Side-chain replacements in a nanobody designed against YgiN

The target was the quinol monooxygenase YgiN from Acidobacteriaceae: MAEVRVIARAVAREDKADELKALLSGLVVPTRAEAGCVYDDLFESNLPGIFVFNELWQSQAHLDAHAASSHFKQIFGKADQILAEPLEVNLLTAVG

The starting binder was a 112-residue nanobody: EVQLVESGGGLVQAGGSLRLSCVASGIDYGLPMMAWYRQPPGNERDWVATIISEPPRYADSVKGRFTVSRDNAKNTLYLQMNSLEPEDTATYYCWDSLRQIWGQGTLVTVSS

Modelled complex:
Amino acid sequence: MAEVRVIARAVAREDKADELKALLSGLVVPTRAEAGCVYDDLFESNLPGIFVFNELWQSQAHLDAHAASSHFKQIFGKADQILAEPLEVNLLTAVG
Amino acid sequence: EVQLVESGGGLVQAGGSLRLSCVASGIDYGLPMMAWYRQPPGNERDWVATIISEPPRYADSVKGRFTVSRDNAKNTLYLQMNSLEPEDTATYYCWDSLRQIWGQGTLVTVSS
């Protein structure tokens, strides 16, 4: 099964950056414990209010299971409410 | 292969209603991260609504008039559009954020 590389970019609404950071940080440990999670790292951009997950999953099925998990739905359901724009998710293929 | 197919678009008078459907095929885990977008003629796609968990989130321009819902048993996403205005004229697309897949779109025309 082919690994799935994911970059997810979250942009907080005005005055919500600290709240978004706290919510997204709560995903890191539970996500890393999931079957098929190779890595899941959260970064804060030098641009205000922008956060990026860098993820690698063993398969699409593992990524699908992650998105269906209770911890993802609970935490990201709250985070989504304070985004300035919808979460941007990019699936990546290495070119170099 | 996952595919998304929208339907339910058409011509409707201002003040009217339409219900759009987006049927997904080739999926095992349902539709956990779905959205509706629309592209008015000659313009870029605009976000309309997102459903991940409850409650759904809406663009200000449609809040109170549009309702998104999903039926995971049927792998179907819905957009109920009420109190339609001419400004709602657009091609409506469903979007699977997790799989990065667009549907083909369904045209909604709202006449005054």

The site covered a largely helical stretch of the target, from Gln60 to Gln81, and the loop and strand from Pro86 to Leu91. Hydrophobic residues such as Leu63, Phe72, Phe76 and Val89 lay among the charges of Asp64, Lys73 and Asp80. The nanobody engaged this surface with all three CDR loops and its framework residue Trp47. Numbering runs sequentially along each chain and follows no antibody scheme.

All structures and outcomes here were computed, and none was measured. Each variant was made from the parent sequence, meaning the best design at that point, and compared with it. Replacements were carried forward only where stated.

1. R57K and R99F changed two binder arginines. Arg57 in CDR2 had hydrogen-bonded to the target backbone at Asp80 and Leu83, close to the like charge of target Arg13, while Arg99 in CDR3 had formed a salt bridge with target Asp64. The variant scored far below the parent sequence and could not be placed reliably. Phenylalanine cannot form that salt bridge, a plausible cost, although either replacement could have been responsible.

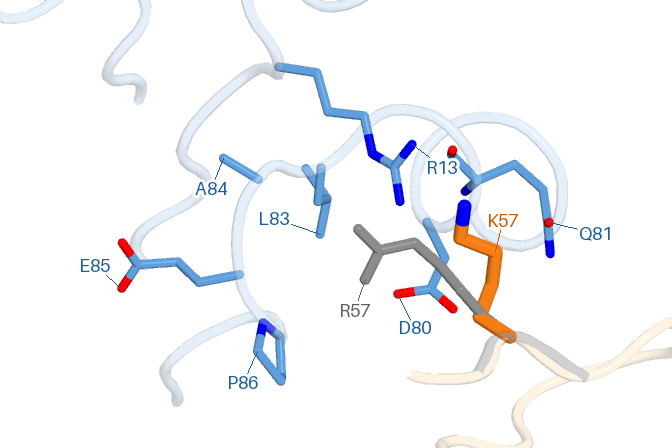
R57K overlaid on the parent pose near target Arg13, Asp80 and Leu83, with the old side chain gray, the new one orange and target residues blue. In every panel, a dashed line is a polar contact in that particular model; the text follows the consensus of the predictions, so the two can differ.

2. D28I and S97R altered Asp28 in CDR1, which had no consistent target contact, and Ser97 in CDR3, which only grazed target Val89. The pair was predicted to be very harmful. No dependable binding mode emerged, perhaps because a long, charged arginine did not fit where serine had sat.

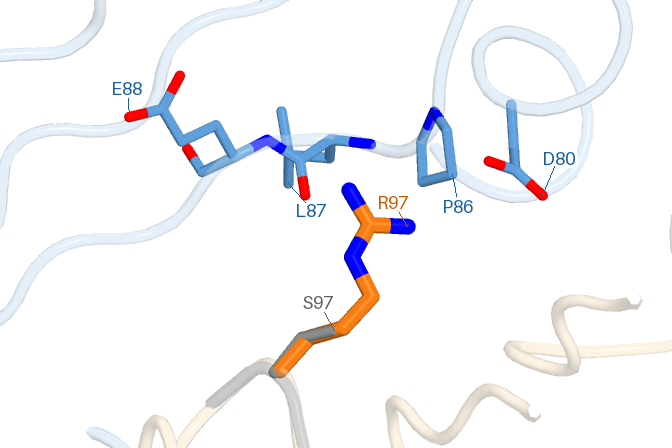
S97R overlaid on the parent pose, beside target Pro86, Leu87 and Glu88.

3. R57F was combined with Q100M. Binder Arg57 had bonded to the target backbone at Asp80 and Leu83, and Gln100 in CDR3 to that of Val89, while resting against target Asn90 and Leu91. The modelled interface deteriorated sharply, leaving the nanobody's position uncertain. Both new side chains were nonpolar, so lost hydrogen bonds were a likely cause.

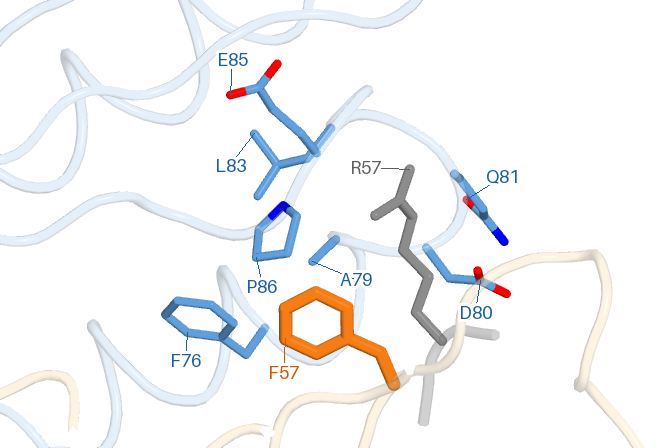
R57F with target Phe76, Asp80, Gln81 and Leu83.

4. I52L and P56Y both fell in CDR2, where Ile52 had lain against target Phe76 and Asp80 and Pro56 had brushed target Gln81. They were predicted to be harmless but brought no clear gain, and were not kept. Leu52 retained the same partners and Tyr56 found no stable one, while binder Leu98 lost contact with target Asp64. The leucine apparently did much the same job as its isomer.

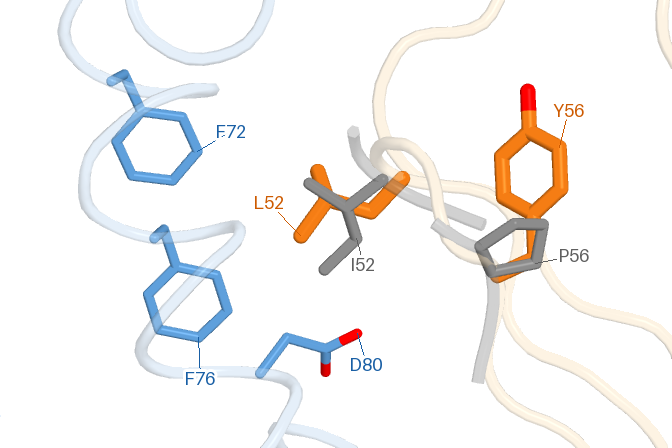
I52L and P56Y with target Phe72, Phe76 and Asp80.

5. P32N replaced a CDR1 proline that had rested on target Ala67. This was predicted to improve binding, and the variant became the parent sequence. Asn32 touched both Ala67 and Ala68 of the target, and binder Leu98 gained a backbone hydrogen bond to target Gln60 while losing its contact with Asp64. Removing the proline ring may have let the loops settle more comfortably against the helix.

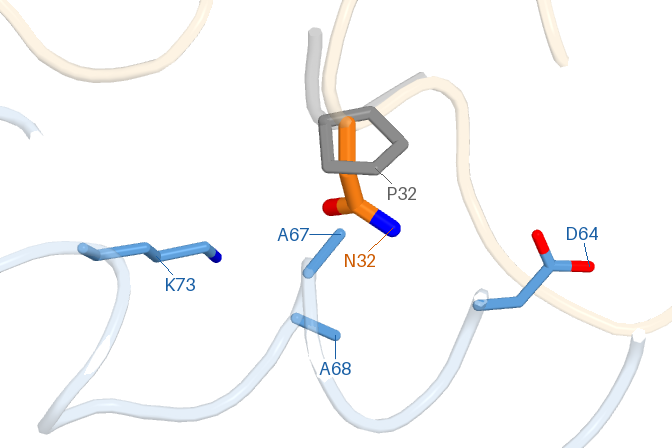
P32N with target Asp64, Ala67, Ala68 and Lys73.

6. S53Y put an aromatic ring in place of a CDR2 serine that had lightly touched target Lys73 and Gly77. It scored far below the parent sequence, with no trustworthy placement. The serine's sparse contacts need not have meant spare room, and tyrosine was probably too large so close to the helix.

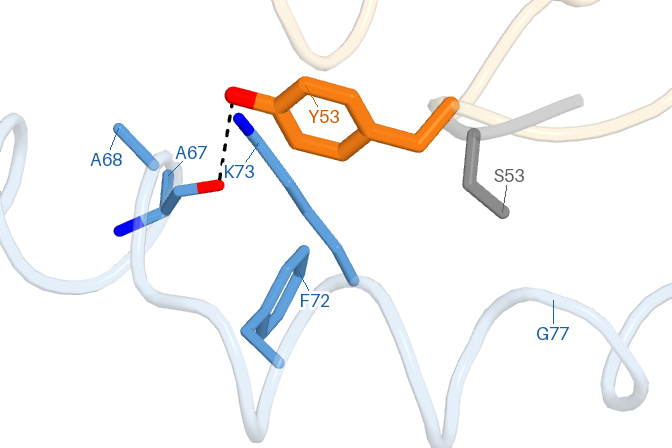
S53Y with target Phe72, Lys73 and Gly77.

7. N32P and M33A changed CDR1, where Asn32 had contacted target Ala67 and Ala68, and Met33 target Ala67 and Phe72. Together they were predicted to impair binding severely, and the complex was poorly defined. Because the starting design had accommodated Pro32, the loss of methionine's hydrophobic reach probably added to the cost of restoring proline.

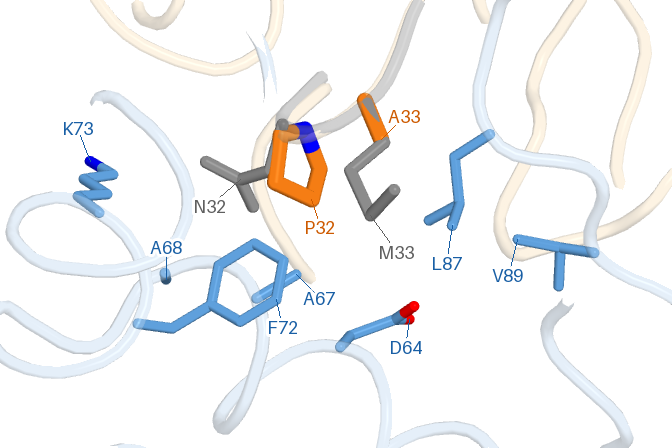
N32P and M33A overlaid on the parent pose, near target Ala67, Ala68 and Phe72.

8. S53N came with L98V. Binder Ser53 had skimmed target Lys73 and Gly77, while Leu98 in CDR3 had sat against target Leu63 and Ala67. The modelled interface deteriorated greatly, and no clear arrangement remained. Valine may have been too short to reach leucine's partners, or asparagine too bulky beside the helix.

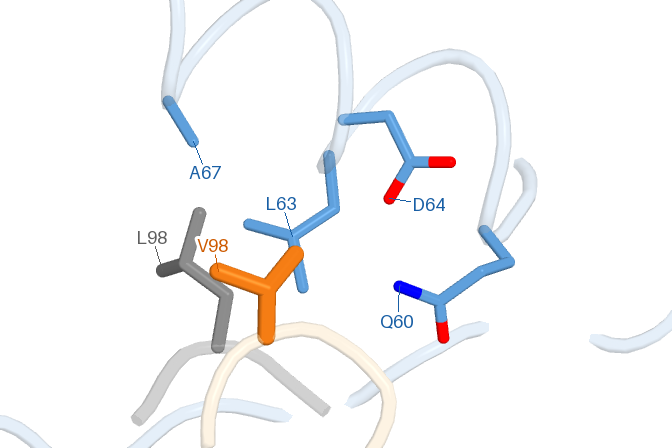
L98V with target Gln60, Leu63, Asp64 and Ala67.

9. N32P and S97R replaced the binder asparagine beside target Ala67 and Ala68 and the serine at the edge of target Val89. The variant scored far below the parent sequence and had no reliable orientation. It amounted to the starting design with S97R alone, which strengthened the suspicion that arginine was unsuited to this position.

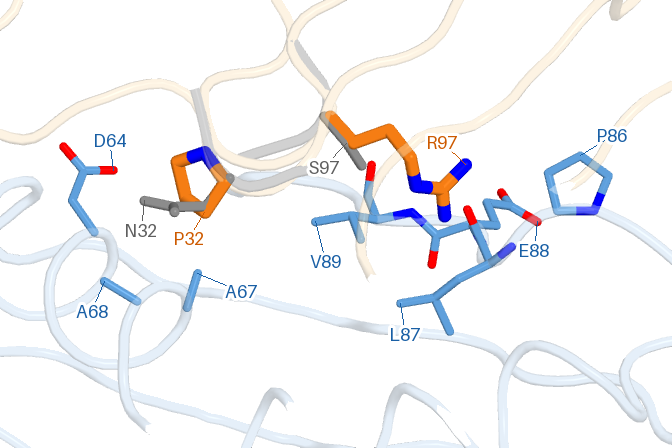
N32P and S97R overlaid on the parent pose, with target Ala67, Ala68, Leu87 and Val89.

10. L98W enlarged the binder leucine that had contacted target Leu63 and Ala67 and made a backbone hydrogen bond to Gln60. This replacement was predicted to be very harmful. There was no credible complex to inspect, but the broad indole ring may not have fitted between the target and CDR3 as the loop then stood.

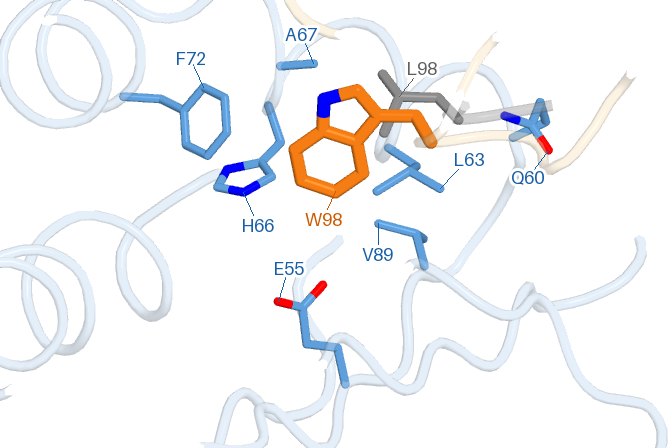
L98W with target Leu63, His66, Ala67, Phe72 and Val89.

11. S97R and R99E rearranged the charges of CDR3, where Ser97 had lain just within reach of target Val89 and Arg99 had paired with target Asp64. They were predicted to impair binding greatly, and the new contacts could not be established. Glutamate would be expected to repel Asp64, compounding any trouble from arginine at binder position 97.

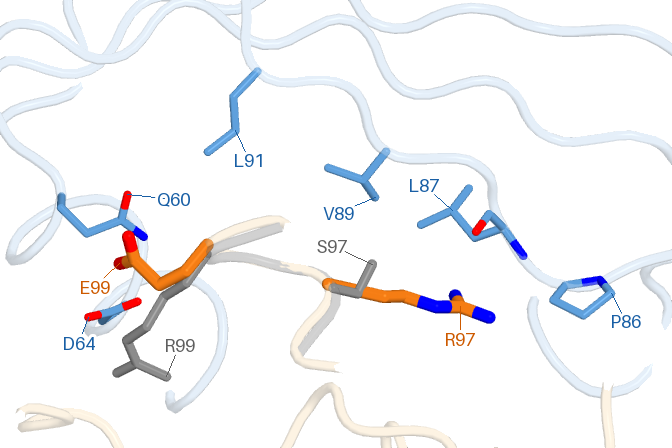
S97R and R99E overlaid on the parent pose, near target Gln60, Asp64 and Val89.

12. L98F exchanged the binder leucine lying against target Leu63 and Ala67 for phenylalanine. The variant scored far below the parent sequence. Its placement was too uncertain for contacts to explain the result, but staying hydrophobic at this position was evidently not enough in this loop.

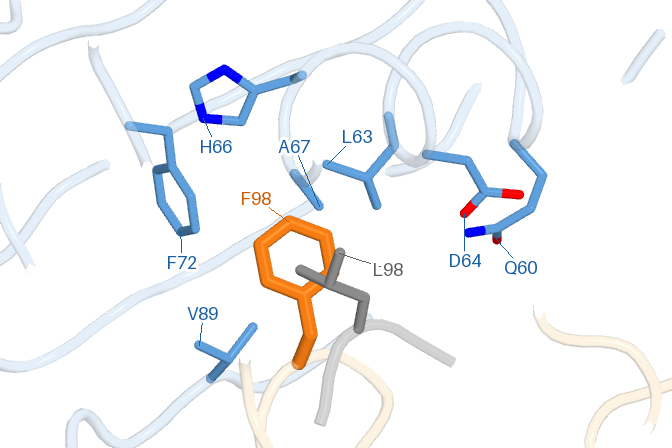
L98F with target Leu63, His66, Ala67, Phe72 and Val89.

13. L98W and R99W put adjacent tryptophans into CDR3, replacing the leucine on target Leu63 and Ala67 and the arginine paired with target Asp64. The modelled interface deteriorated badly, with no settled binding mode. L98W had already been damaging alone, and a second large ring at the expense of the salt bridge offered no rescue.

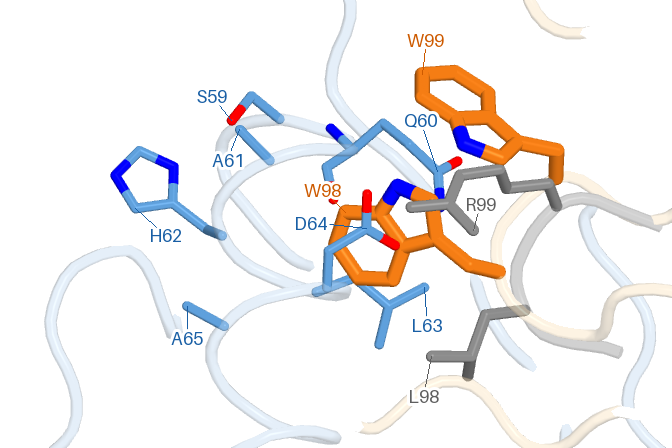
L98W and R99W overlaid on the parent pose, along target Ser59 to Ala65.

14. Y29F was paired with T50F. Tyr29 in CDR1 had covered target Ala61, Asp64 and Ala65, whereas Thr50 in CDR2 had made marginal contact with target Pro86. The combination was predicted to be very harmful and gave no convincing complex. Crowding at binder position 50 was one possible cause, and loss of the tyrosine hydroxyl another.

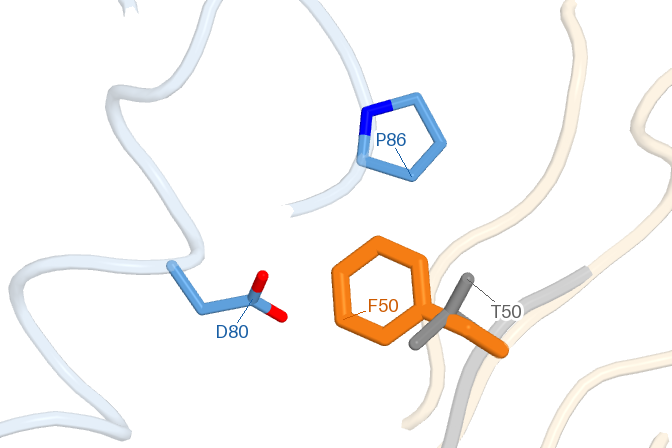
T50F overlaid on the parent pose, beside target Asp80 and Pro86.

15. S97V and L98F changed neighbours in CDR3, where Ser97 had scarcely reached target Val89 and Leu98 had lain on target Leu63 and Ala67. The variant scored far above the parent sequence and took its place. Val97 now pressed against target Val89. Phe98 kept leucine's partners and the backbone hydrogen bond to target Gln60, and also reached Phe72 and Val89. Elsewhere, binder Asn32 gained a hydrogen bond to target Lys73, and binder Met33 traded target Ala67 for Leu87. Binder Tyr29 lost target Ala61, and binder Arg57 lost its bond to the target's Leu83 backbone. Since L98F alone had been very harmful in variant 12, the valine made the difference in this pairing. Its branched, nonpolar side chain may have shaped the loop so that the ring could enter the hydrophobic patch, although S97V was never tested alone.

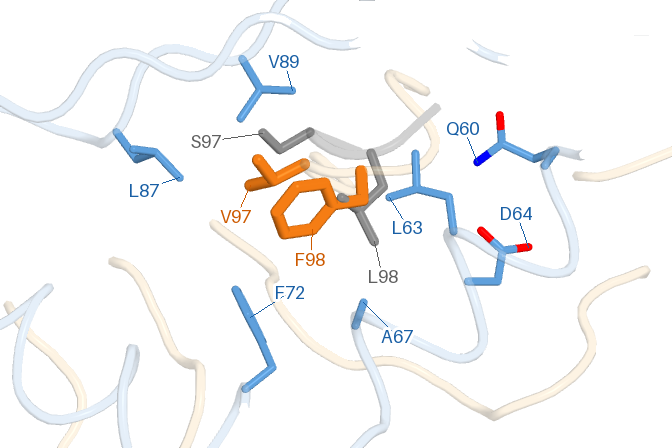
S97V and L98F with target Leu63, Ala67, Phe72 and Val89.

16. M33I and P55K replaced binder Met33, by then resting on target Phe76 and Leu87, and Pro55 in CDR2, whose backbone had hydrogen-bonded to target Gln81. The modelled interface deteriorated greatly. Ile33 touched target Phe72 instead, Lys55 lay against target Gly77, and the bond to Gln81 passed to binder Pro56. Target Lys73 lost its hydrogen bonds with binder Asn32 and Ser53 and its contact with Ile52. This suggested that the loops had shifted on the helix, though either replacement could have moved them.

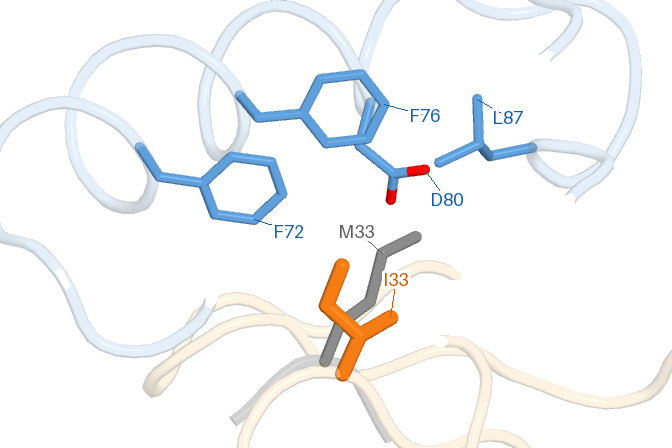
M33I with target Phe72, Phe76, Asp80 and Leu87.

17. M33F was combined with R57N. Binder Met33 had touched target Phe76 and Leu87, while Arg57 had held target Asp80 through a salt bridge and a bond to its backbone, still close to target Arg13. The pair was predicted to be helpful, and both replacements entered the parent sequence. Phe33 contacted target Phe72, Phe76 and Leu87, and binder Phe98 added target His66. Asn57 hydrogen-bonded to both the side chain and backbone of target Asp80. The like-charge approach to Arg13 disappeared, as did one between binder Arg70 and target Lys73. Fuller aromatic packing and less repulsion were both plausible reasons, but their shares could not be separated.

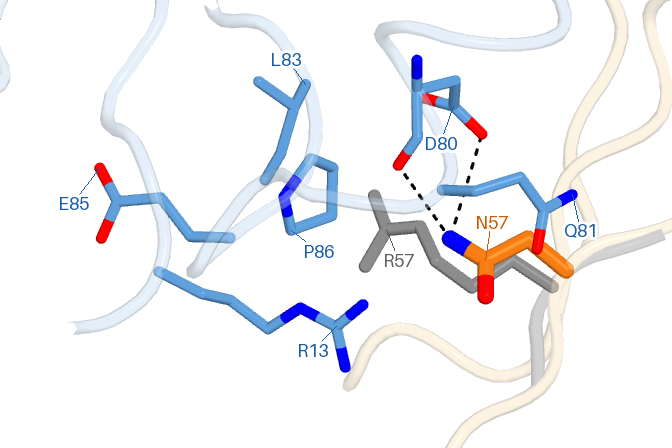
R57N with target Arg13, Asp80, Gln81 and Leu83.

18. F98I removed the binder ring that had contacted target Leu63, His66, Ala67, Phe72 and Val89. The variant scored below the parent sequence. Ile98 kept target Leu63, Ala67 and Phe72 but lost His66, Val89 and the backbone bond to Gln60. Binder Phe33, Ile52 and Asn57 also lost contact with target Phe76, Lys73 and Gln81, respectively. The smaller side chain probably underfilled the patch and loosened the wider fit.

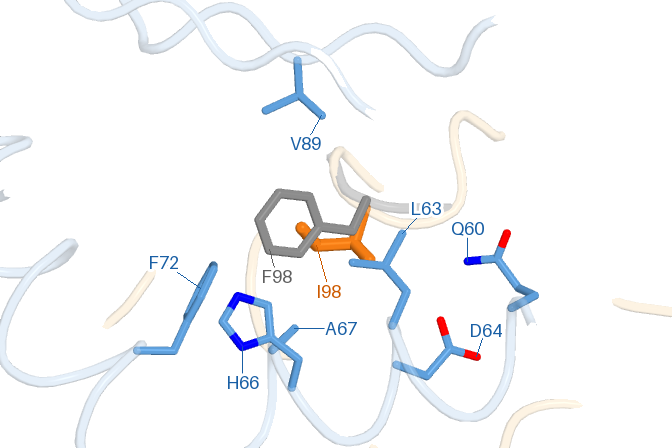
F98I with target Gln60, Leu63, His66, Phe72 and Val89.

19. Y29R placed a positive charge where the CDR1 tyrosine had lain across target Asp64 and Ala65. It was predicted to impair binding severely, and the nanobody could no longer be positioned with confidence. Despite the nearby acid, arginine may have been a poor substitute for a flat ring on this helix, especially as binder Arg99 already paired with Asp64.

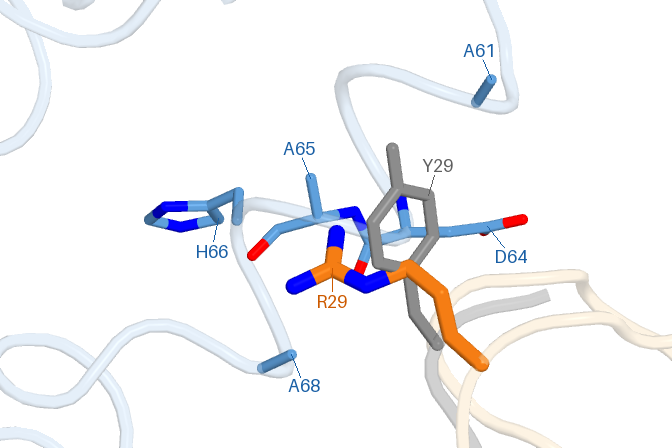
Y29R overlaid on the parent pose, near target Ala61, Asp64 and Ala65.

The best design overall was variant 17, which carried P32N, M33F, R57N, S97V and L98F. It scored far above the starting nanobody, and its interface was predicted with confidence.

Its sequence was: EVQLVESGGGLVQAGGSLRLSCVASGIDYGLNFMAWYRQPPGNERDWVATIISEPPNYADSVKGRFTVSRDNAKNTLYLQMNSLEPEDTATYYCWDVFRQIWGQGTLVTVSS

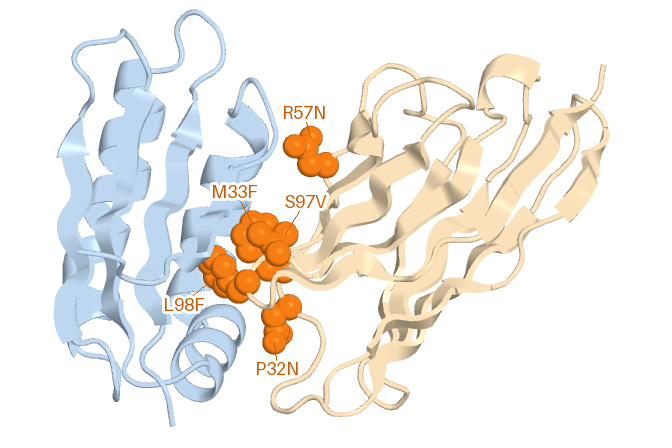
The final complex, with the target pale blue, the binder pale orange and side chains that differ from the start shown as orange spheres.

Against this target, the predictions favored a closely fitted hydrophobic centre. Binder Phe33 covered target Phe72, Phe76 and Leu87, while Phe98 spanned the target patch around Leu63, Ala67, Phe72 and Val89. That second ring was favored with valine at binder position 97 and strongly disfavored with serine there, so the two positions are best chosen together. Binder position 52 appeared to accept either isoleucine or leucine, and Trp47, which was never varied, rested on target Pro86.

Around that centre, the predictions favored compact polar side chains, with binder Asn32 and Ser53 bonding to target Lys73, and Asn57, introduced together with Phe33, bonding to target Asp80. The best design also retained binder Tyr29 and Arg99 at target Asp64, and the hydrogen bonds from binder Pro55 and Gln100 to target Gln81 and Val89, respectively.

The clearest binder replacements to avoid, each predicted to be harmful alone, were Y29R, S53Y, L98W and F98I, with S97R strongly implicated as well. Alanine or isoleucine at position 33, a ring at 50, lysine at 55, and the loss of Arg99 or Gln100 were also disfavored, but only in combinations, so their individual costs remained uncertain.